# Side-chain changes in an antibody Fv modelled against ribosomal protein L7Ae

The target is ribosomal protein L7Ae from Bacillales: MSNEKARSLNQDSYVIGLKQTTKALMKHNVQMVIIAQDVNIHILSKVLSLAFETGVPIDFRPTRQELGSHYGIEVNATVVALLK

The starting binder is an antibody Fv: VH: QVQLVESGGGLVKPGGSLRLSCAASGFTFSKSLMNWVRQAPGKGLEWVGRIRSKRFSYTTDHAAPVKGRFAISRDDSENTLYLQMNSLKTEDTAVYYCTTPLVSDSSTKLEIEAVWGQGTMVTVSS VL: DIQMTQSPSSLSASVGDRVTITCRAGQSIGKSLNWYQQKPGKAPKLLIYAAPPLLSGVPSRFSGSGSGTDFTLTISSLQREDFATYYCQQWYSLLSFGGGTKVEIK

In silico complex, binder last:
Amino acid sequence: MSNEKARSLNQDSYVIGLKQTTKALMKHNVQMVIIAQDVNIHILSKVLSLAFETGVPIDFRPTRQELGSHYGIEVNATVVALLK
Amino acid sequence: QVQLVESGGGLVKPGGSLRLSCAASGFTFSKSLMNWVRQAPGKGLEWVGRIRSKRFSYTTDHAAPVKGRFAISRDDSENTLYLQMNSLKTEDTAVYYCTTPLVSDSSTKLEIEAVWGQGTMVTVSS
Amino acid sequence: DIQMTQSPSSLSASVGDRVTITCRAGQSIGKSLNWYQQKPGKAPKLLIYAAPPLLSGVPSRFSGSGSGTDFTLTISSLQREDFATYYCQQWYSLLSFGGGTKVEIK
Repeated sequence: MSNEKARSLNQDSYVIGLKQTTKALMKHNVQMVIIAQDVNIHILSKVLSLAFETGVPIDFRPTRQELGSHYGIEVNATVVALLK
Repeated sequence: QVQLVESGGGLVKPGGSLRLSCAASGFTFSKSLMNWVRQAPGKGLEWVGRIRSKRFSYTTDHAAPVKGRFAISRDDSENTLYLQMNSLKTEDTAVYYCTTPLVSDSSTKLEIEAVWGQGTMVTVSS
Repeated sequence: DIQMTQSPSSLSASVGDRVTITCRAGQSIGKSLNWYQQKPGKAPKLLIYAAPPLLSGVPSRFSGSGSGTDFTLTISSLQREDFATYYCQQWYSLLSFGGGTKVEIK
């Protein structure tokens, strides 16, 4: 069961994290994937591979802190999937 | 060694059909998003369509000029991508490439590349 | 399809010149834009993946910038091997390429 209901602080629906992003991608429910560039290289590679495999657009933020702040997330975020 | 090899191009009359193949090696084809891109002689690049992997349900997308006339399929057991072209027009004349983006990592580096085949020429002429 | 307007269509330059190529998307595409280099008779080569670039193995004289609708490829000091045609390509919604910019020897 995917968690497709998002926090509404910035009025977008989204999910957080690699697992939830993957589930949303498999349901064809992702508008864009956003990743922090300061995550370890293996995590970045996994996220890029998913984006490549689906053709879903990807965007970047310089740090996990900036990505978390941009979406009103209290903790650092590694990856966010914006839902359709 | 990562490689894509297109085949099946040739001369065909308008209204005819042709099936292109793209043989893949050196990477995990079954997990790849595969694209077809064409280039008319002396012209720019034009995206034709794509097909997703099995875990994303083999869904496809096509560019508007070929929708309904071209079909993309794949055989993961043979590491082969296909383009079925029907109702061919003279404006379909082009070199056809298959291509896929790949990412790889080491302990210190992330590498992104686009793998392209050499292309196969399709000529649609009376 | 998202229209990609690339300019100029061609330019002439000398070794050592700074070269700037622009690409404009018909709608906002975030940073979902790639740059390709193609030499005659060869398949295209991915030069820049998304801005900022994440590629290794690409000479440092190549840089990409932009977000939204306006994007720029810059070659800070043109080399002999850089004479080629350059294409932008969006992947925000489906895929489409710009018309190309042919960079020629002056």

The site centres on a target helix bearing I41, S45, L48, F52, E53 and T54, flanked by L25 and M26 and by the segment from P57 to F60. Binder residues carry the prefix H: or L: for the heavy or light chain, target residues carry none, and numbering is sequential along each chain. Initially, CDR-H3 lies along the helix, CDR-H2 meets its end, and the light chain covers P57, I58 and F60. All structures here are computed, so every effect on binding should be read as a prediction rather than a measurement.

## 1. H:L33Y

H:L33, in CDR-H1, rests against F52, E53 and T54. With tyrosine here, the mutant comes out behind the starting design in the prediction.

The tyrosine hydrogen-bonds to the F52 backbone but leaves T54. Elsewhere, H:V103 loses L48, L:Y92 loses M32, and the hydrogen bond from H:D105 to S45 disappears. The larger ring probably shifts the binder at a cost its new bond cannot repay.

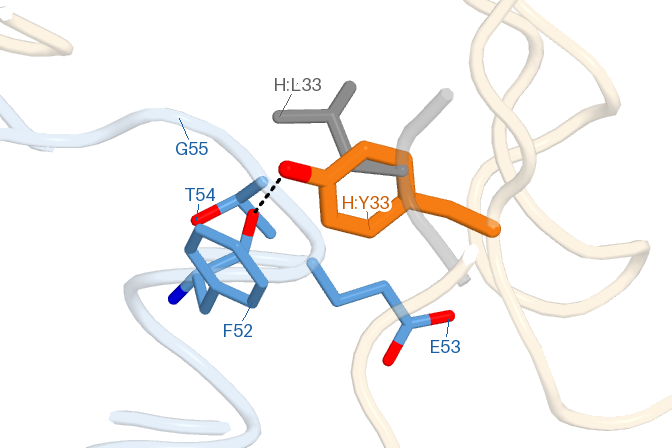
H:L33Y beside F52, E53, T54 and G55, with the old side chain in gray, the new in orange and target residues in blue. Only one of the repeated predictions is pictured each time, with dashes for its possible hydrogen bonds; some don't hold up in repeat predictions, and the text doesn't count them.

## 2. H:I112Y

Tyrosine replaces the CDR-H3 isoleucine that contacts F52. The prediction places this mutant behind the starting design.

H:Y112 still meets F52, but L:Y49 loses L48. The extra bulk gains no partner and may disturb neighbouring packing.

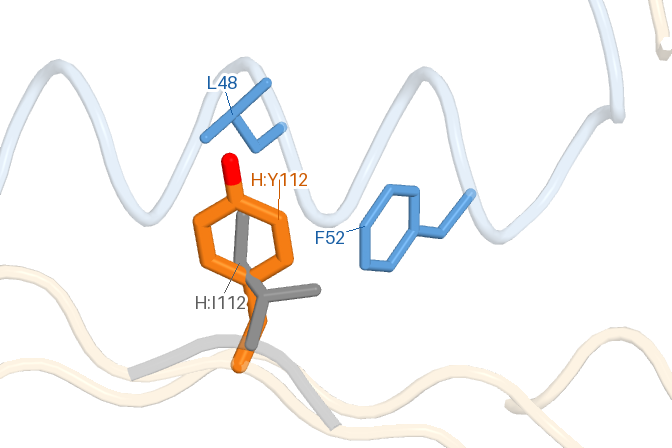
H:I112Y with L48 and F52.

## 3. L:G30Y

L:G30, in CDR-L1, has no consistent target contact. Its tyrosine mutant comes out ahead in the prediction and becomes the running best.

The ring lies against the strand residues M32 and D59, while H:L33 loses F52. A broad side chain probably helps by covering surface that glycine cannot reach.

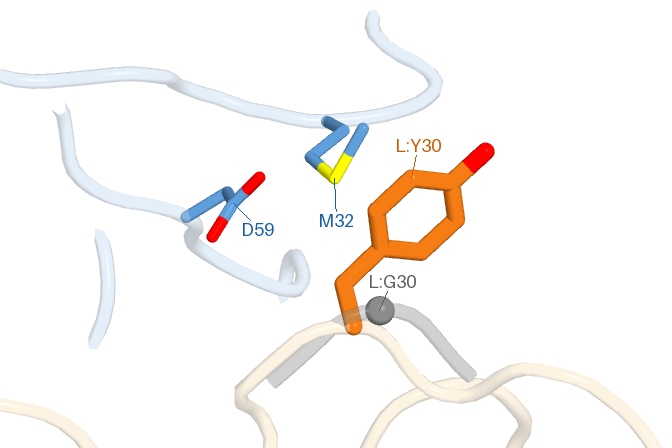
L:G30Y with M32 and D59.

## 4. H:L33I

H:L33, now touching E53 and T54, becomes isoleucine. The mutant is about level with the running best in the prediction, and leucine stays.

Isoleucine contacts F52 and E53. Moving the branch point apparently trades one contact for another of similar worth.

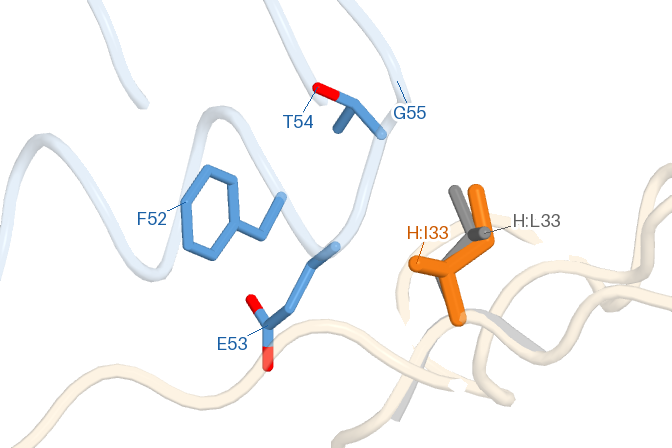
H:L33I with F52, E53, T54 and G55.

## 5. L:Y49V

The framework residue L:Y49 sits against F52. Changing it to valine leaves the mutant behind the running best in the prediction.

Valine still reaches F52, while H:V103 gains S45 and L:W91 gains F52. These contacts do not explain the decline, although valine may cover F52 less fully than an aromatic ring does.

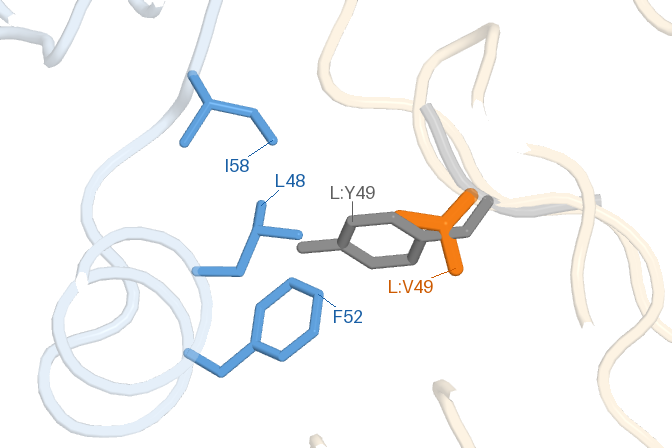
L:Y49V with L48, F52 and I58.

## 6. L:A51G

This change removes the methyl group of a CDR-L2 alanine that touches F60. In the prediction, mutant and running best are roughly even, so alanine remains.

Glycine makes no lasting contact, suggesting that the small contact with F60 contributes little.

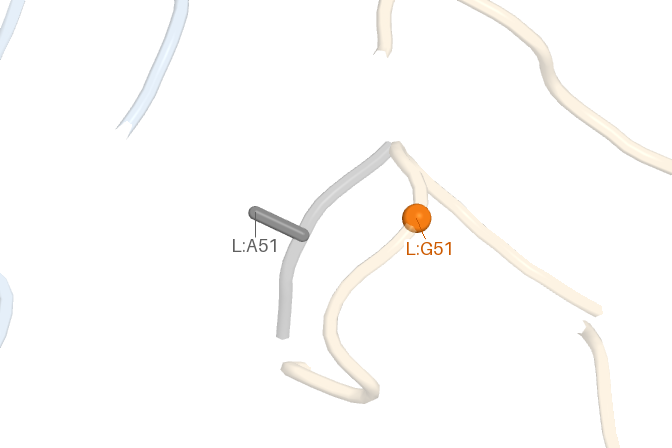
L:A51G, with the old binder laid onto the new pose and no target residue close enough to draw.

## 7. L:Y49R

Arginine takes the place of the framework tyrosine beside F52. This mutant comes out behind the running best in the prediction.

Arginine only grazes F52 and F60. H:F56 gains H28, H:V103 gains S45 and L:Y30 hydrogen-bonds to R7, without making up the difference. Together with valine, this suggests that the position prefers an aromatic face to a small or a charged side chain.

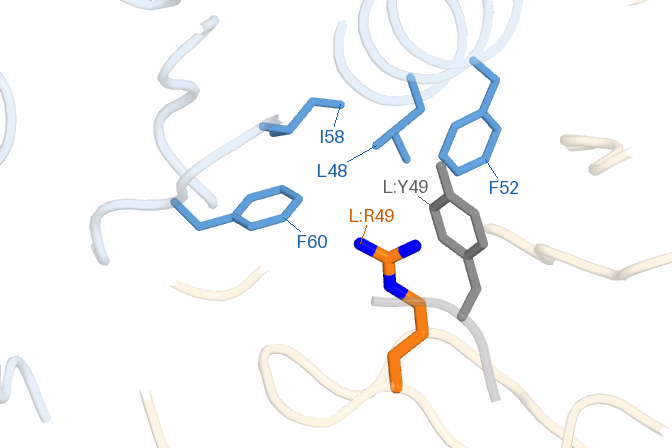
L:Y49R with L48, F52, I58 and F60.

## 8. H:P101A, L:S32N and L:L95Y

Before these changes, H:P101 in CDR-H3 contacts F52, L:S32 in CDR-L1 hydrogen-bonds to the I58 backbone, and L:L95 in CDR-L3 has no stable target partner. The triple mutant comes out ahead in the prediction, and all three changes join the running best.

Alanine retains F52, asparagine keeps the I58 bond and adds contact with P57, and tyrosine just brushes G55. The longer amide may fit the strand edge better, but no change is tested alone, so the gain belongs to the set.

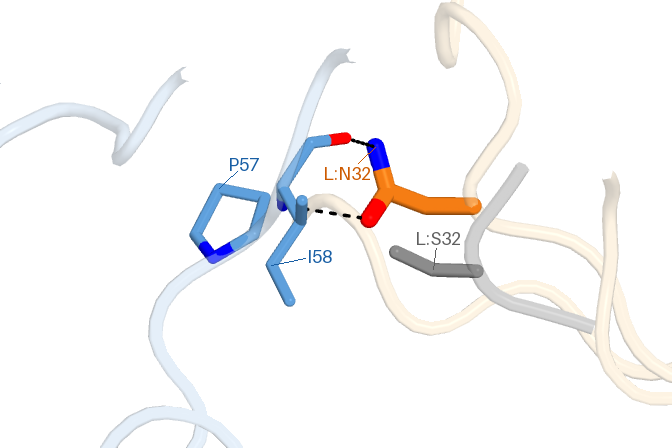
L:S32N with P57 and I58.

## 9. H:D105T

H:D105, in CDR-H3, hydrogen-bonds to H42 and S45 and rests against the latter. Threonine puts the mutant ahead in the prediction and is carried forward.

It gives up H42, preserves the S45 bond and contacts I41. A hydroxyl paired with a methyl group plausibly suits this mixed polar and hydrophobic patch better than a carboxylate. Distant gains may also contribute: H:F56 forms a backbone hydrogen bond with H28, H:T59 touches H28, and L:S28 hydrogen-bonds to E4.

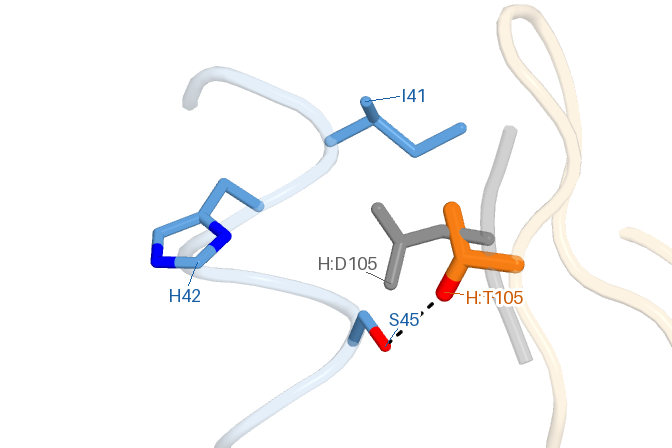
H:D105T with I41, H42 and S45.

## 10. H:R52Y, H:V103T and L:Y30E

H:R52, in CDR-H2, contacts T54 and hydrogen-bonds to its backbone; H:V103, in CDR-H3, touches F52; and L:Y30 covers E4, M32 and D59. Changed together, they leave the mutant far behind the running best in the prediction.

H:Y52 keeps both T54 interactions and adds H28, and H:T103 retains F52. L:E30 still meets M32 but brings a negative charge close to D59. H:R55 gains M26 and L:L54 gains F60, whereas H:F56 and H:T59 lose H28 and H:T105 loses I41. Repulsion from D59 is a plausible cause, though inseparable here from the other changes.

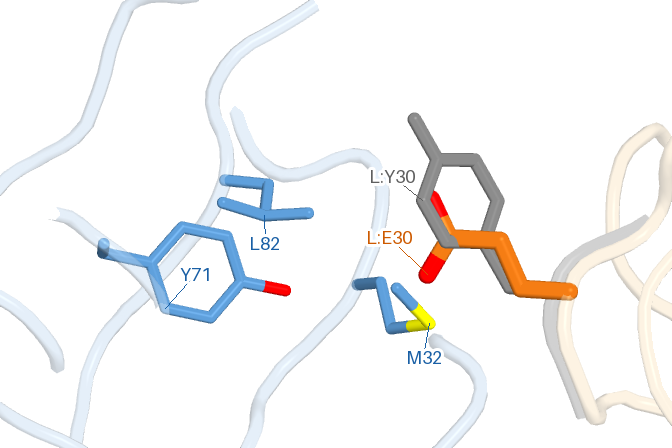
L:Y30E with M32, Y71 and L82, the old binder laid onto the new pose.

## 11. H:R55I, H:S57G and L:S28G

In CDR-H2, H:R55 forms a salt bridge with E53 and H:S57 skims H28; in CDR-L1, L:S28 hydrogen-bonds to E4. The prediction finds the triple mutant about level with the running best, which is retained.

Isoleucine contacts M26, and neither glycine holds a contact. The lost polar interactions may be worth little in competition with water, or the new hydrophobic contact may offset them.

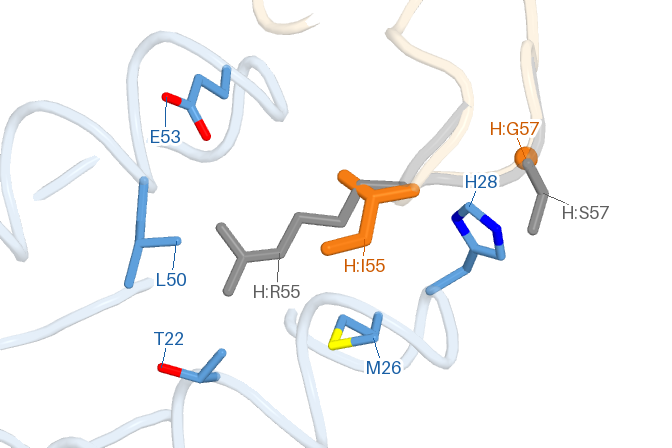
H:R55I and H:S57G with T22, M26, H28, L50 and E53.

## 12. L:Y92M

L:Y92, in CDR-L3, lies against P57. Methionine makes essentially no difference in the prediction and is not adopted.

It also contacts P57, so a flexible hydrophobic chain seems able to stand in for the ring.

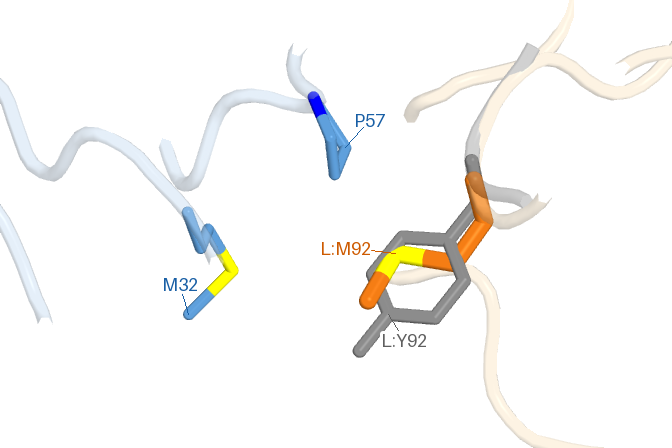
L:Y92M with M32 and P57.

## 13. H:I112L

Leucine replaces H:I112 next to F52. The mutant roughly ties with the running best in the prediction, leaving isoleucine in place.

The F52 contact persists. Since tyrosine fares worse, this position appears to favor moderate aliphatic bulk, with either branching pattern.

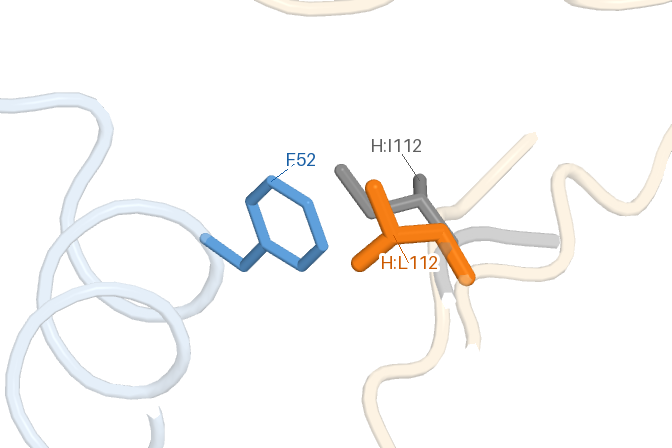
H:I112L with F52.

## 14. H:L33K, H:F56R and H:T59Y

H:L33 touches F52 and E53. In CDR-H2, H:F56 spans L25, M26, E53 and T54 and has a backbone hydrogen bond with H28, which H:T59 also contacts. With all three replaced, the mutant comes out far behind the running best in the prediction.

Its placement on the target is too uncertain to assign contacts. Exchanging two hydrophobic side chains for charged ones may remove important packing despite the nearby acidic E53, but individual effects remain unresolved.

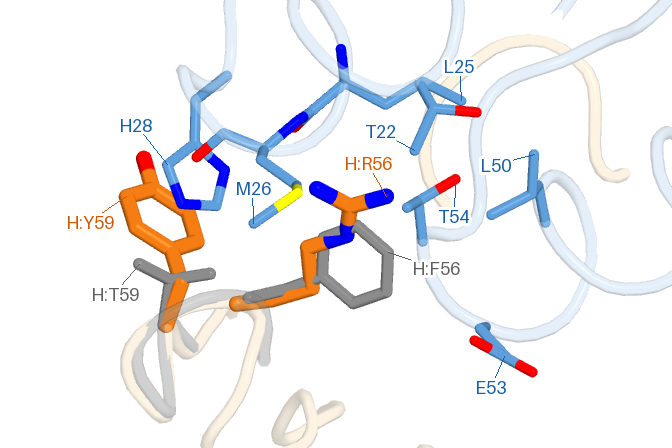
H:F56R and H:T59Y with T22, L25, M26, H28, L50, E53 and T54, the mutant laid onto the earlier design's pose.

## 15. L:W91Y

L:W91, in CDR-L3, covers P57 and I58. Behind the running best in the prediction, the tyrosine mutant is set aside.

Tyrosine reaches only P57. H:S53 gains packing and a hydrogen bond with E53, and H:R55 gains M26, but the H:F56 bond to H28 and the CDR-L1 contacts with E4 vanish. The broader indole probably helps seat the binder.

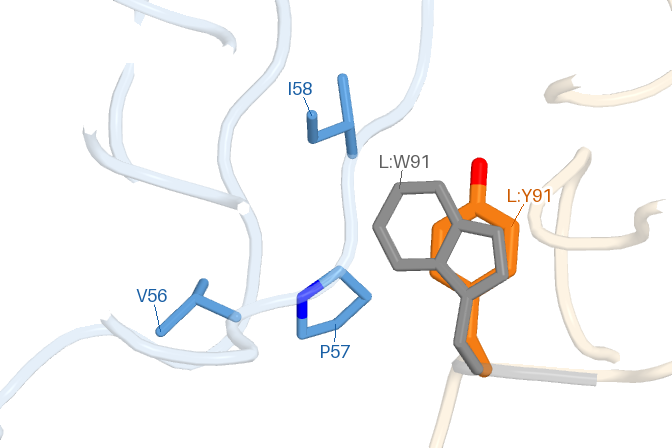
L:W91Y with V56, P57 and I58.

## The final design and what the predictions favor

Mutant 9 is the overall best, carrying L:G30Y, H:P101A, L:S32N, L:L95Y and H:D105T. It comes out far ahead of the starting design in the prediction, with a confidently modelled interface.

Its sequence is: VH: QVQLVESGGGLVKPGGSLRLSCAASGFTFSKSLMNWVRQAPGKGLEWVGRIRSKRFSYTTDHAAPVKGRFAISRDDSENTLYLQMNSLKTEDTAVYYCTTALVSTSSTKLEIEAVWGQGTMVTVSS VL: DIQMTQSPSSLSASVGDRVTITCRAGQSIYKNLNWYQQKPGKAPKLLIYAAPPLLSGVPSRFSGSGSGTDFTLTISSLQREDFATYYCQQWYSLYSFGGGTKVEIK

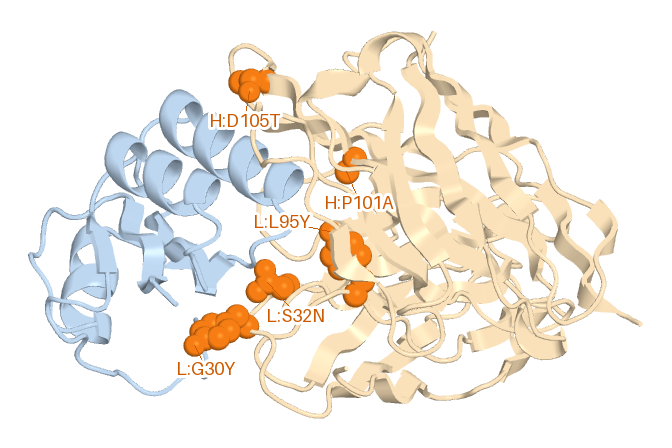
The final complex, with the target in pale blue, the binder in pale orange and side chains that differ from the start as orange spheres.

The predictions favor a hydrophobic enclosure for F52: leucine or isoleucine at H:33 and H:112 and tyrosine at L:49, alongside H:A101 and H:V103. Further along the helix, where H:L110 covers I41, L44, S45 and L48, they prefer threonine to aspartate at H:105. On the strand side they favor tyrosine at L:30 and tryptophan at L:91, with L:N32 bonding to the I58 backbone and either tyrosine or methionine at L:92. H:F56 covers L25 and M26, although its contribution is never isolated.

They disfavor tyrosine at H:33, H:112 or L:91, and valine or arginine at L:49. With less certainty, because the evidence comes from combined changes, they also argue against an acidic residue near D59 and positive charges at H:33 and H:56.